The target was a DUF2513 domain-containing protein from Rhodobacterales.

Target sequence: MKRDDDYIRRMLLALELADDPYLAASQETNSMSASEVKKNYHIALLCDAGFMKRHSETRFRMTNQGHDYVLSIEDDGVWDQTKKSAAQVGGVALGLMKDIALGYVKQKLVGLGIPVE

Starting binder sequence: DFRERLDKIVEKYPDPDIMIQILADQIRRIREEGEEEEEEGGSEEVKREVLDKIIKLIKKFLKVTSDPEAKKEIKRLLEEVKSIREEVEEEISS

The two are predicted to dock like this:
Amino acid sequence: MKRDDDYIRRMLLALELADDPYLAASQETNSMSASEVKKNYHIALLCDAGFMKRHSETRFRMTNQGHDYVLSIEDDGVWDQTKKSAAQVGGVALGLMKDIALGYVKQKLVGLGIPVE
Amino acid sequence: DFRERLDKIVEKYPDPDIMIQILADQIRRIREEGEEEEEEGGSEEVKREVLDKIIKLIKKFLKVTSDPEAKKEIKRLLEEVKSIREEVEEEISS
């Protein structure tokens, strides 16, 4: 199963909408649905990247690094540009996705006349 | 009884997108918190408050969802929860 960066973005954005900060992993069984397998896999990838952390046996929370990533990719235009840049080289690590997105956020701020270094 | 109806509504969705999965998990959490308050002496007012929290949450998800299929599923869920909310309001008024 390949990493789905749009899926990750939707997952992280959704987690910020609710008052409960935890995402429940599905039980590991032989009868897991395709969506349950995909969710657990991406939770694992986000933990590996330091964007999520296990809270309990089945509950995971976003780390501050994960929140910073969400902030960088929240704008649809920034997200579009970030994806296009990563695709030119066949995909990149999640940490580099964040760095690319921050670059486009800075460009947008400059275009609005907001000083950035 | 409305707890079983709410469970059936959430269970209707086939293999859902992550937005729906998270929304469903959050709805279950709000319902579980409401069940704890009911045990501590709340009843019809707690049911209304639970449903209002759930409706507010669904509306938040609907505003940020751009995928047409997910948006359609979230709209269906919203209308079903609103129907349950109307039933609870009629019970309070009777």
């Amino acid at each position: 199963m390949k990493r789905d960066d749009d899926y990750i973005r939707r997952m992280l954005l959704a987690l910020e909408l609710a008052d409960d900060p935890y995402l429940a992993a599905s039980q590991e069984t032989n009868s897991m649905s395709a969506s349950e397998v995909k969710k657990n896999y991406h939770i694992a990838l986000l933990c590996d990247a330091g964007f999520m952390k296990r809270h309990s046996e089945t509950r995971f929370r976003m780390t501050n690094q994960g929140h910073d990533y969400v902030l960088s990719i929240e704008d649809d235009g920034v997200w579009d540009q970030t994806k296009k840049s990563a695709a030119q080289v066949g995909g990149v690590a999640l940490g580099l996705m964040k760095d690319i997105a921050l670059g486009y956020v800075k460009q947008k701020l400059v275009g609005l006349g907001i000083p950035v270094e | 009884d409305f707890r079983e109806r709410l469970d059936k509504i959430v269970e209707k969705y086939p293999d859902p997108d992550i937005m729906i999965q998270i929304l469903a998990d959050q709805i279950r959490r709000i319902r579980e918190e409401g069940e704890e308050e009911e045990e501590e002496g709340g009843s019809e007012e707690v049911k209304r408050e639970v449903l209002d929290k759930i409706i507010k949450l669904i509306k938040k998800f609907l505003k940020v969802t751009s995928d047409p299929e997910a948006k359609k599923e979230i709209k269906r869920l919203l209308e079903e929860v609103k129907s349950i909310r109307e039933e609870v309001e009629e019970e309070i008024s009777s």

All structures and binding effects described here were computed rather than measured, and they may be mistaken.

## Step 1: Positions 25 and 64

The binder received glutamine in place of Asp25 and leucine in place of Val64. My guess from the prediction is that this strengthened binding, and both were kept. On helix 2, Asp25 had only grazed the target, whereas the longer, neutral glutamine hydrogen-bonded to the backbone of target Ala24. On helix 3, valine had met only target Leu17, while leucine also reached Leu13 and Ala14. Either gain could have been responsible.

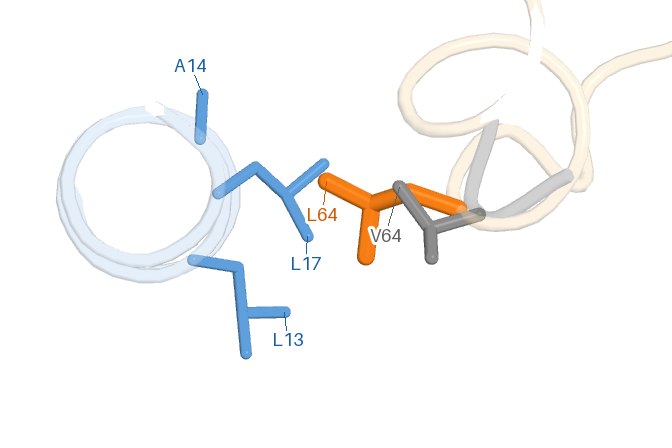
Leucine (orange) in place of Val64 (gray), with target Leu13, Ala14 and Leu17 (blue). Each close-up shows one of several predicted models, with close polar atoms joined by dashes; a bond that most other predictions lack is treated as absent in the text.

## Step 2: Positions 21, 26 and 57

With glutamate in place of Gln21, isoleucine in place of Gln26 and proline in place of Leu57, predicted affinity fell sharply. No reliable pose emerged. Gln26 and Leu57 had both rested against target Ala18. Isoleucine's side chain could not reproduce glutamine's hydrogen bond to the backbone of target Asp20, and proline may have distorted helix 3.

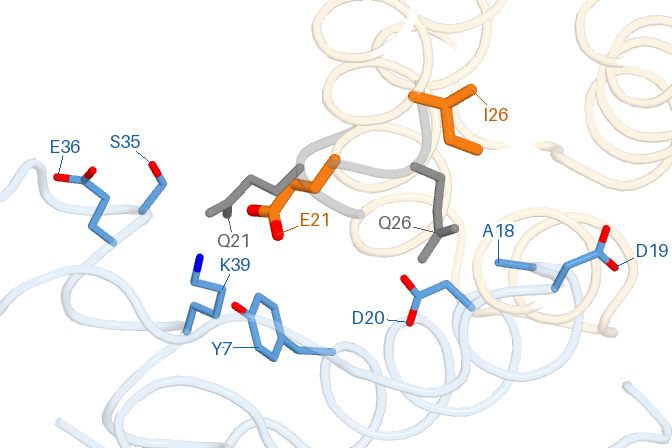
Isoleucine in place of Gln26 and glutamate in place of Gln21, overlaid on the earlier pose, with target Ala18, Asp20 and Ser35.

## Step 3: Positions 15, 26 and 61

With glutamate in place of Asp15, arginine in place of Gln26 and isoleucine in place of Phe61, modelled binding strength seemed far lower than for the running best. Despite keeping its charge, loop position 15 lost its hydrogen bonds to target Ser35, suggesting that length mattered. Arginine lost the bond to the target's Asp20 backbone, and isoleucine reached target Leu17 but no longer Ala14.

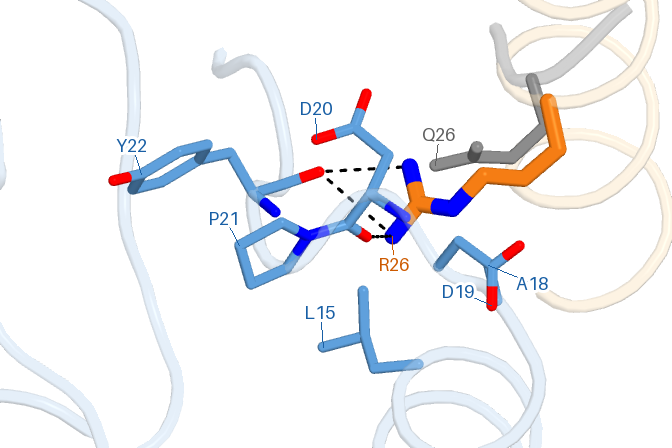
Arginine in place of Gln26, with target Ala18, Asp19 and Asp20.

## Step 4: Positions 15, 22 and 64

A variant with proline in place of both Asp15 and Ile22, and glutamine in place of Leu64, performed far worse than the running best in the prediction. It could not be placed with confidence. Ile22 had nestled among target Met11, Ala14, Leu15 and Leu23, so proline probably cost hydrophobic contact while straining helix 2.

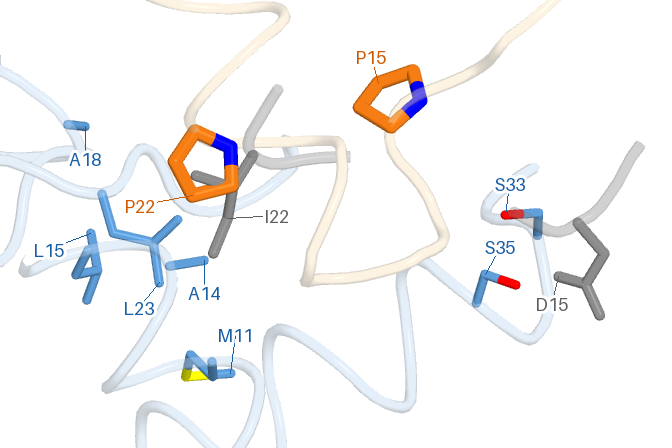
Proline in place of Ile22 and Asp15, with target Met11, Ala14, Leu15 and Ser35.

## Step 5: Positions 19, 21 and 29

Given isoleucine in place of both Met19 and Gln21, and proline in place of Arg29, the design seemed in the model to bind less strongly than the running best. The isoleucines changed little at the interface. Proline, a poor fit for a helix, gave up arginine's salt bridge to target Asp20 and its hydrogen bond to the target's Tyr22 backbone.

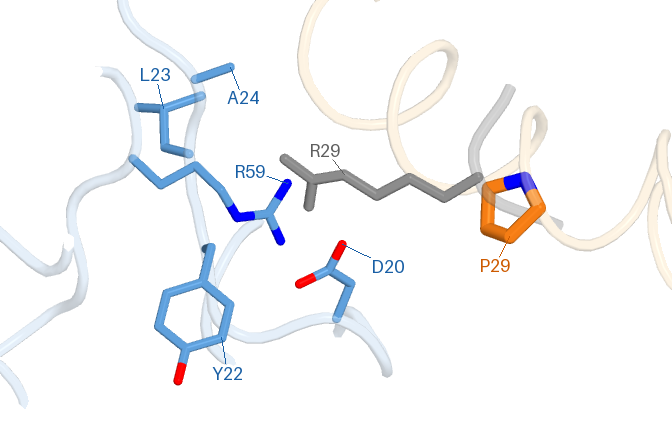
Proline in place of Arg29, with target Asp20, Tyr22 and Arg59.

## Step 6: Positions 17, 22 and 61

Next came histidine in place of Asp17, leucine in place of Ile22 and tryptophan in place of Phe61. My reading of the prediction is that binding weakened greatly. Without a dependable pose, the cause was uncertain. Histidine removed the loop charge that had paired with target Arg10, and the reshaped hydrophobic side chains may have fitted poorly around target Ala14.

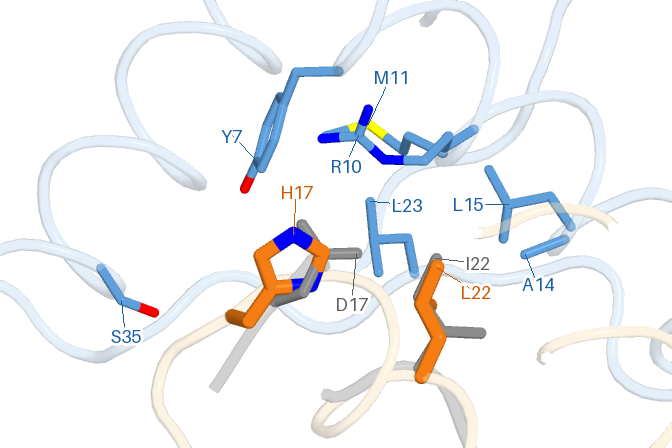
Leucine in place of Ile22 and histidine in place of Asp17, with target Arg10, Met11 and Ala14.

## Step 7: Positions 19, 29 and 30

With glutamate in place of Met19, histidine in place of Arg29 and asparagine in place of Ile30, all on helix 2, predicted affinity rose. This became the running best.

Glutamate kept methionine's contact with target Arg10 and added a salt bridge. Histidine stayed against target Asp20, losing arginine's salt bridge and hydrogen bond but also its likely repulsion from target Arg59. Asparagine hydrogen-bonded to target Asp19, where isoleucine had made no lasting contact. Their contributions could not be separated.

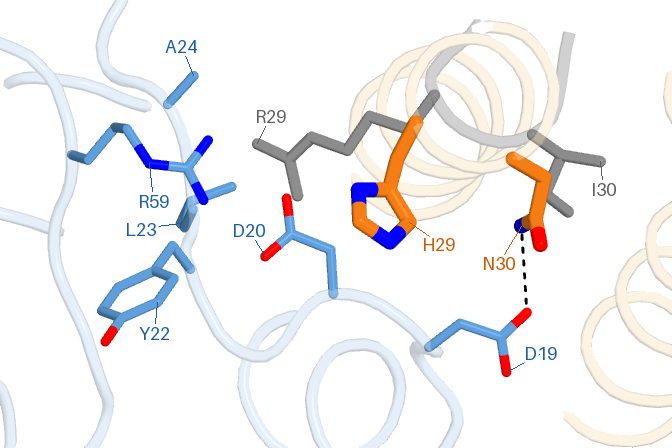
Histidine in place of Arg29 and asparagine in place of Ile30, with target Asp19, Asp20 and Arg59.

## Step 8: Positions 18, 57 and 75

With leucine in place of Ile18 and glutamate in place of both Leu57 and Lys75, computed binding strength seemed much lower than for the running best. Leucine touched the same target residues as isoleucine, but binder Ile22 lost contact with target Met11 and Ala14. Glu57 bonded to the backbone of target Asp19, at the price of bringing like charges together. New polar contacts elsewhere apparently did not compensate. Position 75, on helix 4, stayed off the interface.

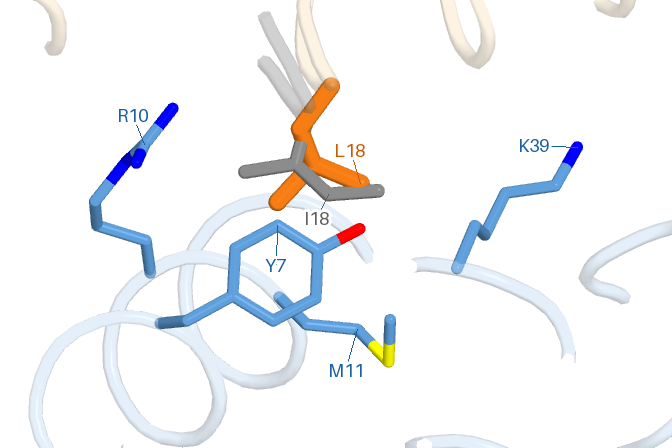
Leucine in place of Ile18, with target Tyr7, Arg10, Met11 and Lys39.

## Step 9: Positions 18, 19 and 61

A variant with leucine in place of Ile18, glutamine in place of Glu19 and methionine in place of Phe61 was predicted to perform far worse than the running best. Its pose was unresolved. Neutral glutamine could not keep the salt bridge to target Arg10, and flexible methionine may have covered target Ala14 and Leu17 less well than the ring.

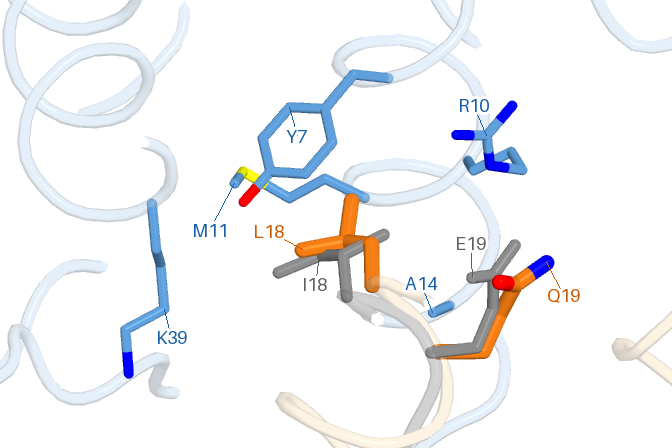
Leucine in place of Ile18 and glutamine in place of Glu19, with target Arg10 and Met11.

## Step 10: Positions 17, 60 and 61

Carrying glutamate in place of Asp17 and isoleucine in place of both Lys60 and Phe61, the design seemed in the model to bind far less strongly than the running best. No trustworthy complex resulted. The longer acid may have met target Arg10 awkwardly, while the isoleucines reshaped the surface that had lain against target Leu17.

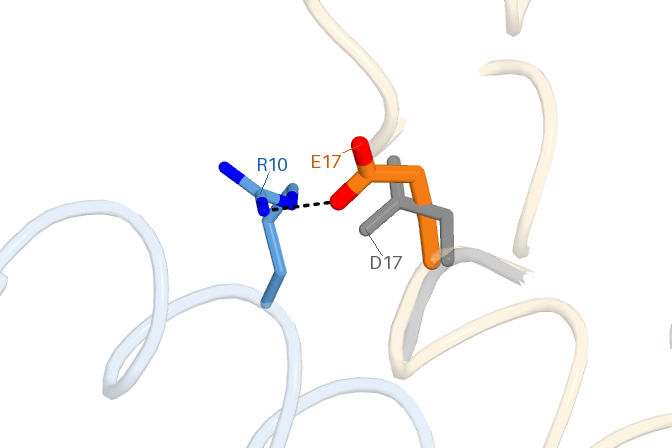
Glutamate in place of Asp17, with target Arg10.

## Step 11: Positions 18, 25 and 64

My guess from the modelling is that leucine in place of Ile18, tryptophan in place of Gln25 and tyrosine in place of Leu64 weakened binding severely. The new contacts could not be established. Gln25 had bonded to the target's Ala24 backbone and Leu64 had lain along target Leu13, Ala14 and Leu17, and large rings may have crowded both sites.

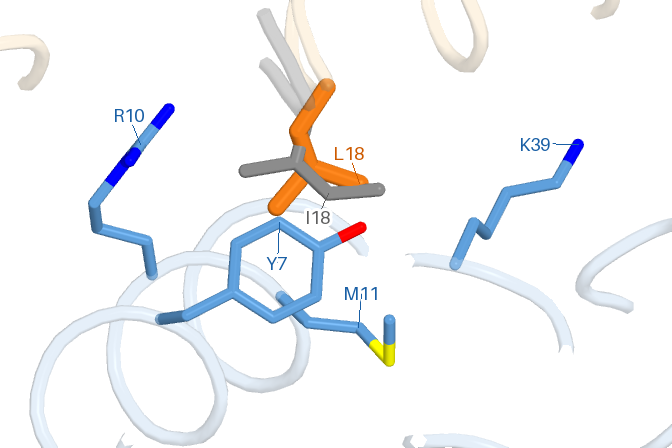
Leucine in place of Ile18, with target Tyr7, Arg10, Met11 and Lys39.

## Step 12: Positions 17, 21 and 57

With asparagine in place of Asp17, arginine in place of Gln21 and glutamate in place of Leu57, predicted affinity dropped steeply. Asparagine, similar in size but uncharged, lost the salt bridge and only brushed target Arg10. Arginine and glutamate both gained hydrogen bonds, but each sat near a like charge, target Lys39 and Asp19 respectively, which may have offset those gains.

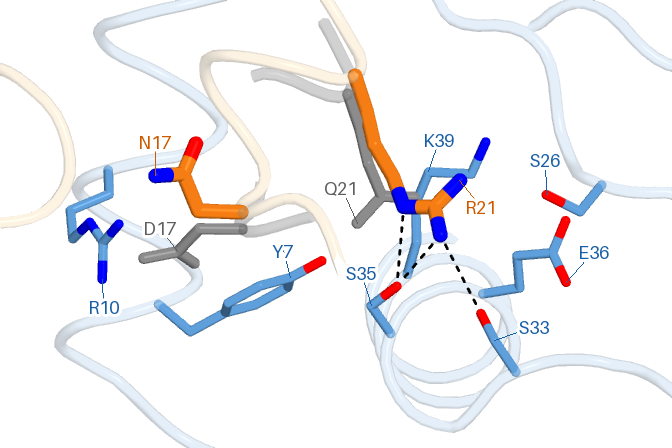
Arginine in place of Gln21 and asparagine in place of Asp17, with target Arg10, Ser35 and Lys39.

## Step 13: Positions 17, 19 and 57

With asparagine in place of Asp17, arginine in place of Glu19 and isoleucine in place of Leu57, modelled binding strength seemed far below that of the running best. The pose was uncertain, but both acidic partners of target Arg10 were gone, and the new arginine could have repelled it.

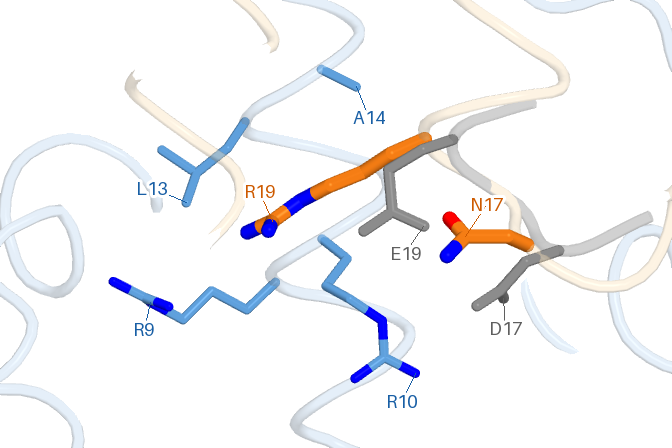
Arginine in place of Glu19 and asparagine in place of Asp17, with target Arg9 and Arg10.

## Step 14: Positions 22, 25 and 60

A variant with threonine in place of Ile22, arginine in place of Gln25 and isoleucine in place of Lys60 performed much worse than the running best in the calculation. It found no convincing placement. Small, polar threonine was plausibly a poor match for the hydrophobic patch around target Met11 and Leu15 that isoleucine had covered.

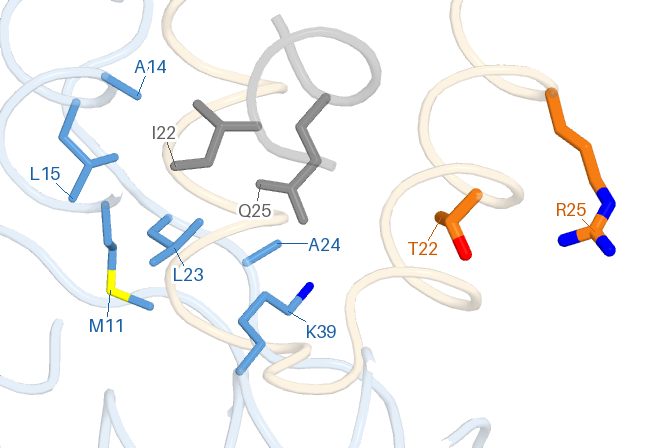
Arginine in place of Gln25 and threonine in place of Ile22, overlaid on the earlier pose, with target Met11, Leu15 and Ala24.

## Step 15: Positions 26, 48 and 64

Given asparagine in place of both Gln26 and Leu64, and phenylalanine in place of Arg48, the design seemed in the model to bind more strongly than the running best. All three substitutions were carried forward.

The shorter Asn26 preserved hydrogen bonds to the backbone of target Asp19 and Asp20. Binder Gln25 gained a bond to target Asp20, and binder Lys60 one to the target's Leu17 backbone. These may have outweighed the reduced packing at position 64, which now touched only target Leu17. Position 48, on helix 3, stayed off the interface, so contacts could not explain any part it played.

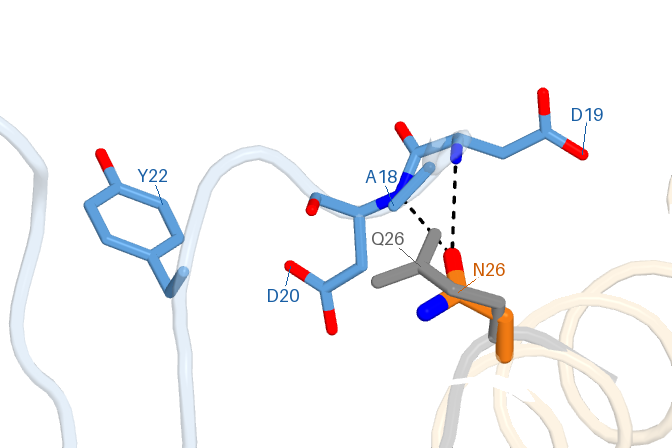
Asparagine in place of Gln26, with target Ala18, Asp19 and Asp20.

## Step 16: Positions 15, 18 and 57

My reading of the prediction is that asparagine in place of Asp15, valine in place of Ile18 and isoleucine in place of Leu57 weakened binding greatly. Asparagine lost the hydrogen bonds to target Ser35, and the smaller valine no longer reached target Lys39. Position 57 kept its contact with target Asp19, although binder Asn30 lost its bond there.

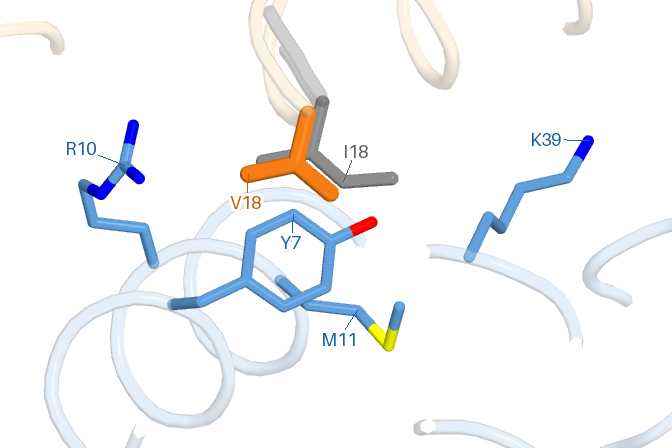
Valine in place of Ile18, with target Tyr7, Arg10, Met11 and Lys39.

## Step 17: Positions 30, 64 and 66

With leucine in place of Asn30, aspartate in place of Asn64 and alanine in place of Ser66, computed affinity fell. Leucine could not hydrogen-bond to target Asp19, a plausible cause. Aspartate still touched target Leu17 but set a charge against that nonpolar side chain, and loop position 66 lost only a glancing contact with target Asp76.

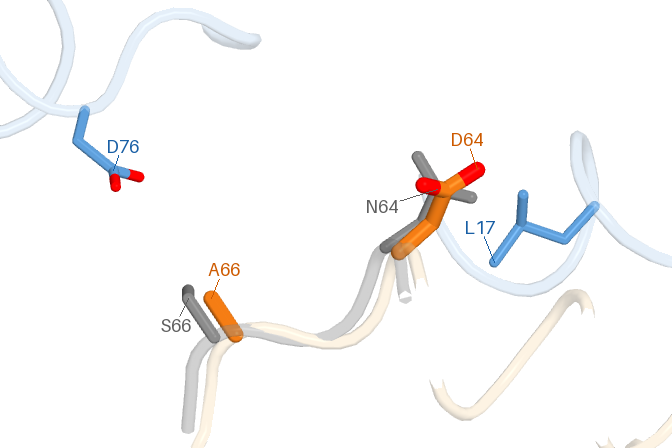
Aspartate in place of Asn64 and alanine in place of Ser66, with target Leu17 and Asp76.

## Step 18: Positions 15, 21 and 61

With serine in place of Asp15 and tryptophan in place of both Gln21 and Phe61, predicted binding strength seemed far lower than for the running best. No pose was credible. Asp15 and Gln21 had both engaged target Ser35; serine may have been too short to do so, and either tryptophan too bulky for its site.

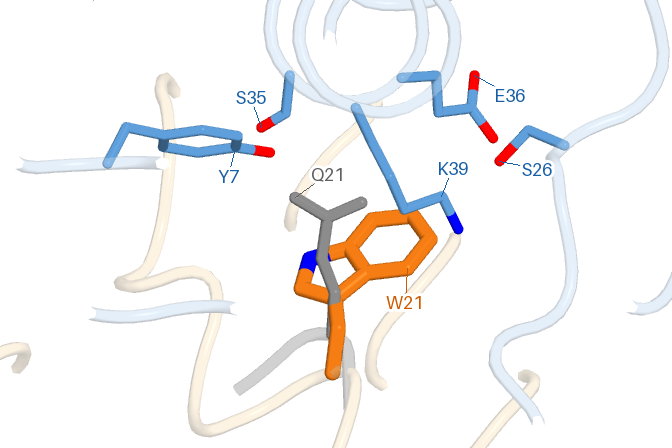
Tryptophan in place of Gln21, with target Tyr7, Ser35 and Lys39.

## Step 19: Positions 15, 18 and 19

A variant with proline in place of Asp15, leucine in place of Ile18 and glutamine in place of Glu19 was predicted to perform far worse than the running best. Its placement was unreliable. Losing the acids that had held target Ser35 and Arg10 probably contributed, as may the altered branching at position 18.

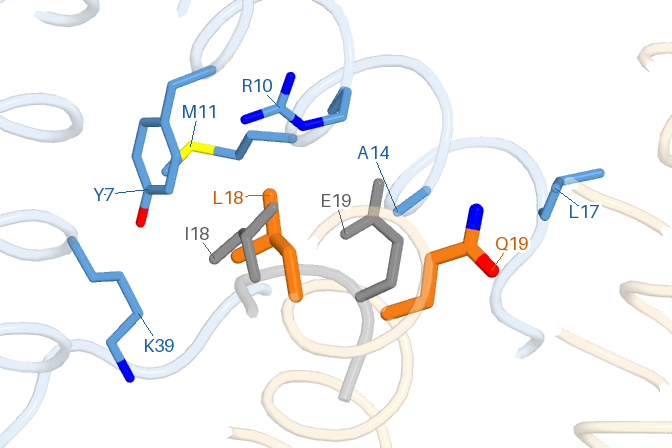
Leucine in place of Ile18 and glutamine in place of Glu19, with target Tyr7, Arg10 and Met11.

## What the predictions favored

The best design came from step 15 and included the substitutions from steps 1 and 7, with asparagine superseding leucine at position 64. It was predicted to bind far better than the start, with a confidently modelled interface.

Final binder sequence: DFRERLDKIVEKYPDPDIEIQILAQNIRHNREEGEEEEEEGGSEEVKFEVLDKIIKLIKKFLKNTSDPEAKKEIKRLLEEVKSIREEVEEEISS

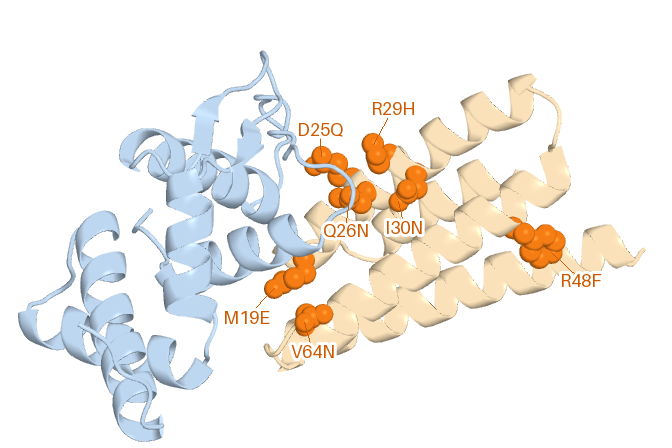
The final complex, with the target pale blue, the binder pale orange and side chains that differ from the start as orange spheres.

Because substitutions always came in groups, each preference remained an inference. The predictions favored aspartate at binder position 15 for target Ser35, and the acids Asp17 and Glu19 for target Arg10. They also favored a hydrophobic center of Ile18, Ile22 and Phe61 against the target helix running from Tyr7 to Leu17. Every variant that altered one of these three fared far worse, even when the replacement was similar.

Along the target loop from Ala18 to Ala24, the preferred binder residues were polar: Gln25, Asn26 and Asn30 supplied hydrogen bonds, with His29 packed alongside. On helix 3, Leu57 and Lys60 met target Asp19 and Leu17 respectively, while position 64 accepted leucine or asparagine. The predictions disfavored variants that put proline in a helix, added bulky aromatics at the interface, removed the acids facing target Ser35 and Arg10, or placed like charges beside target Asp19 or Lys39.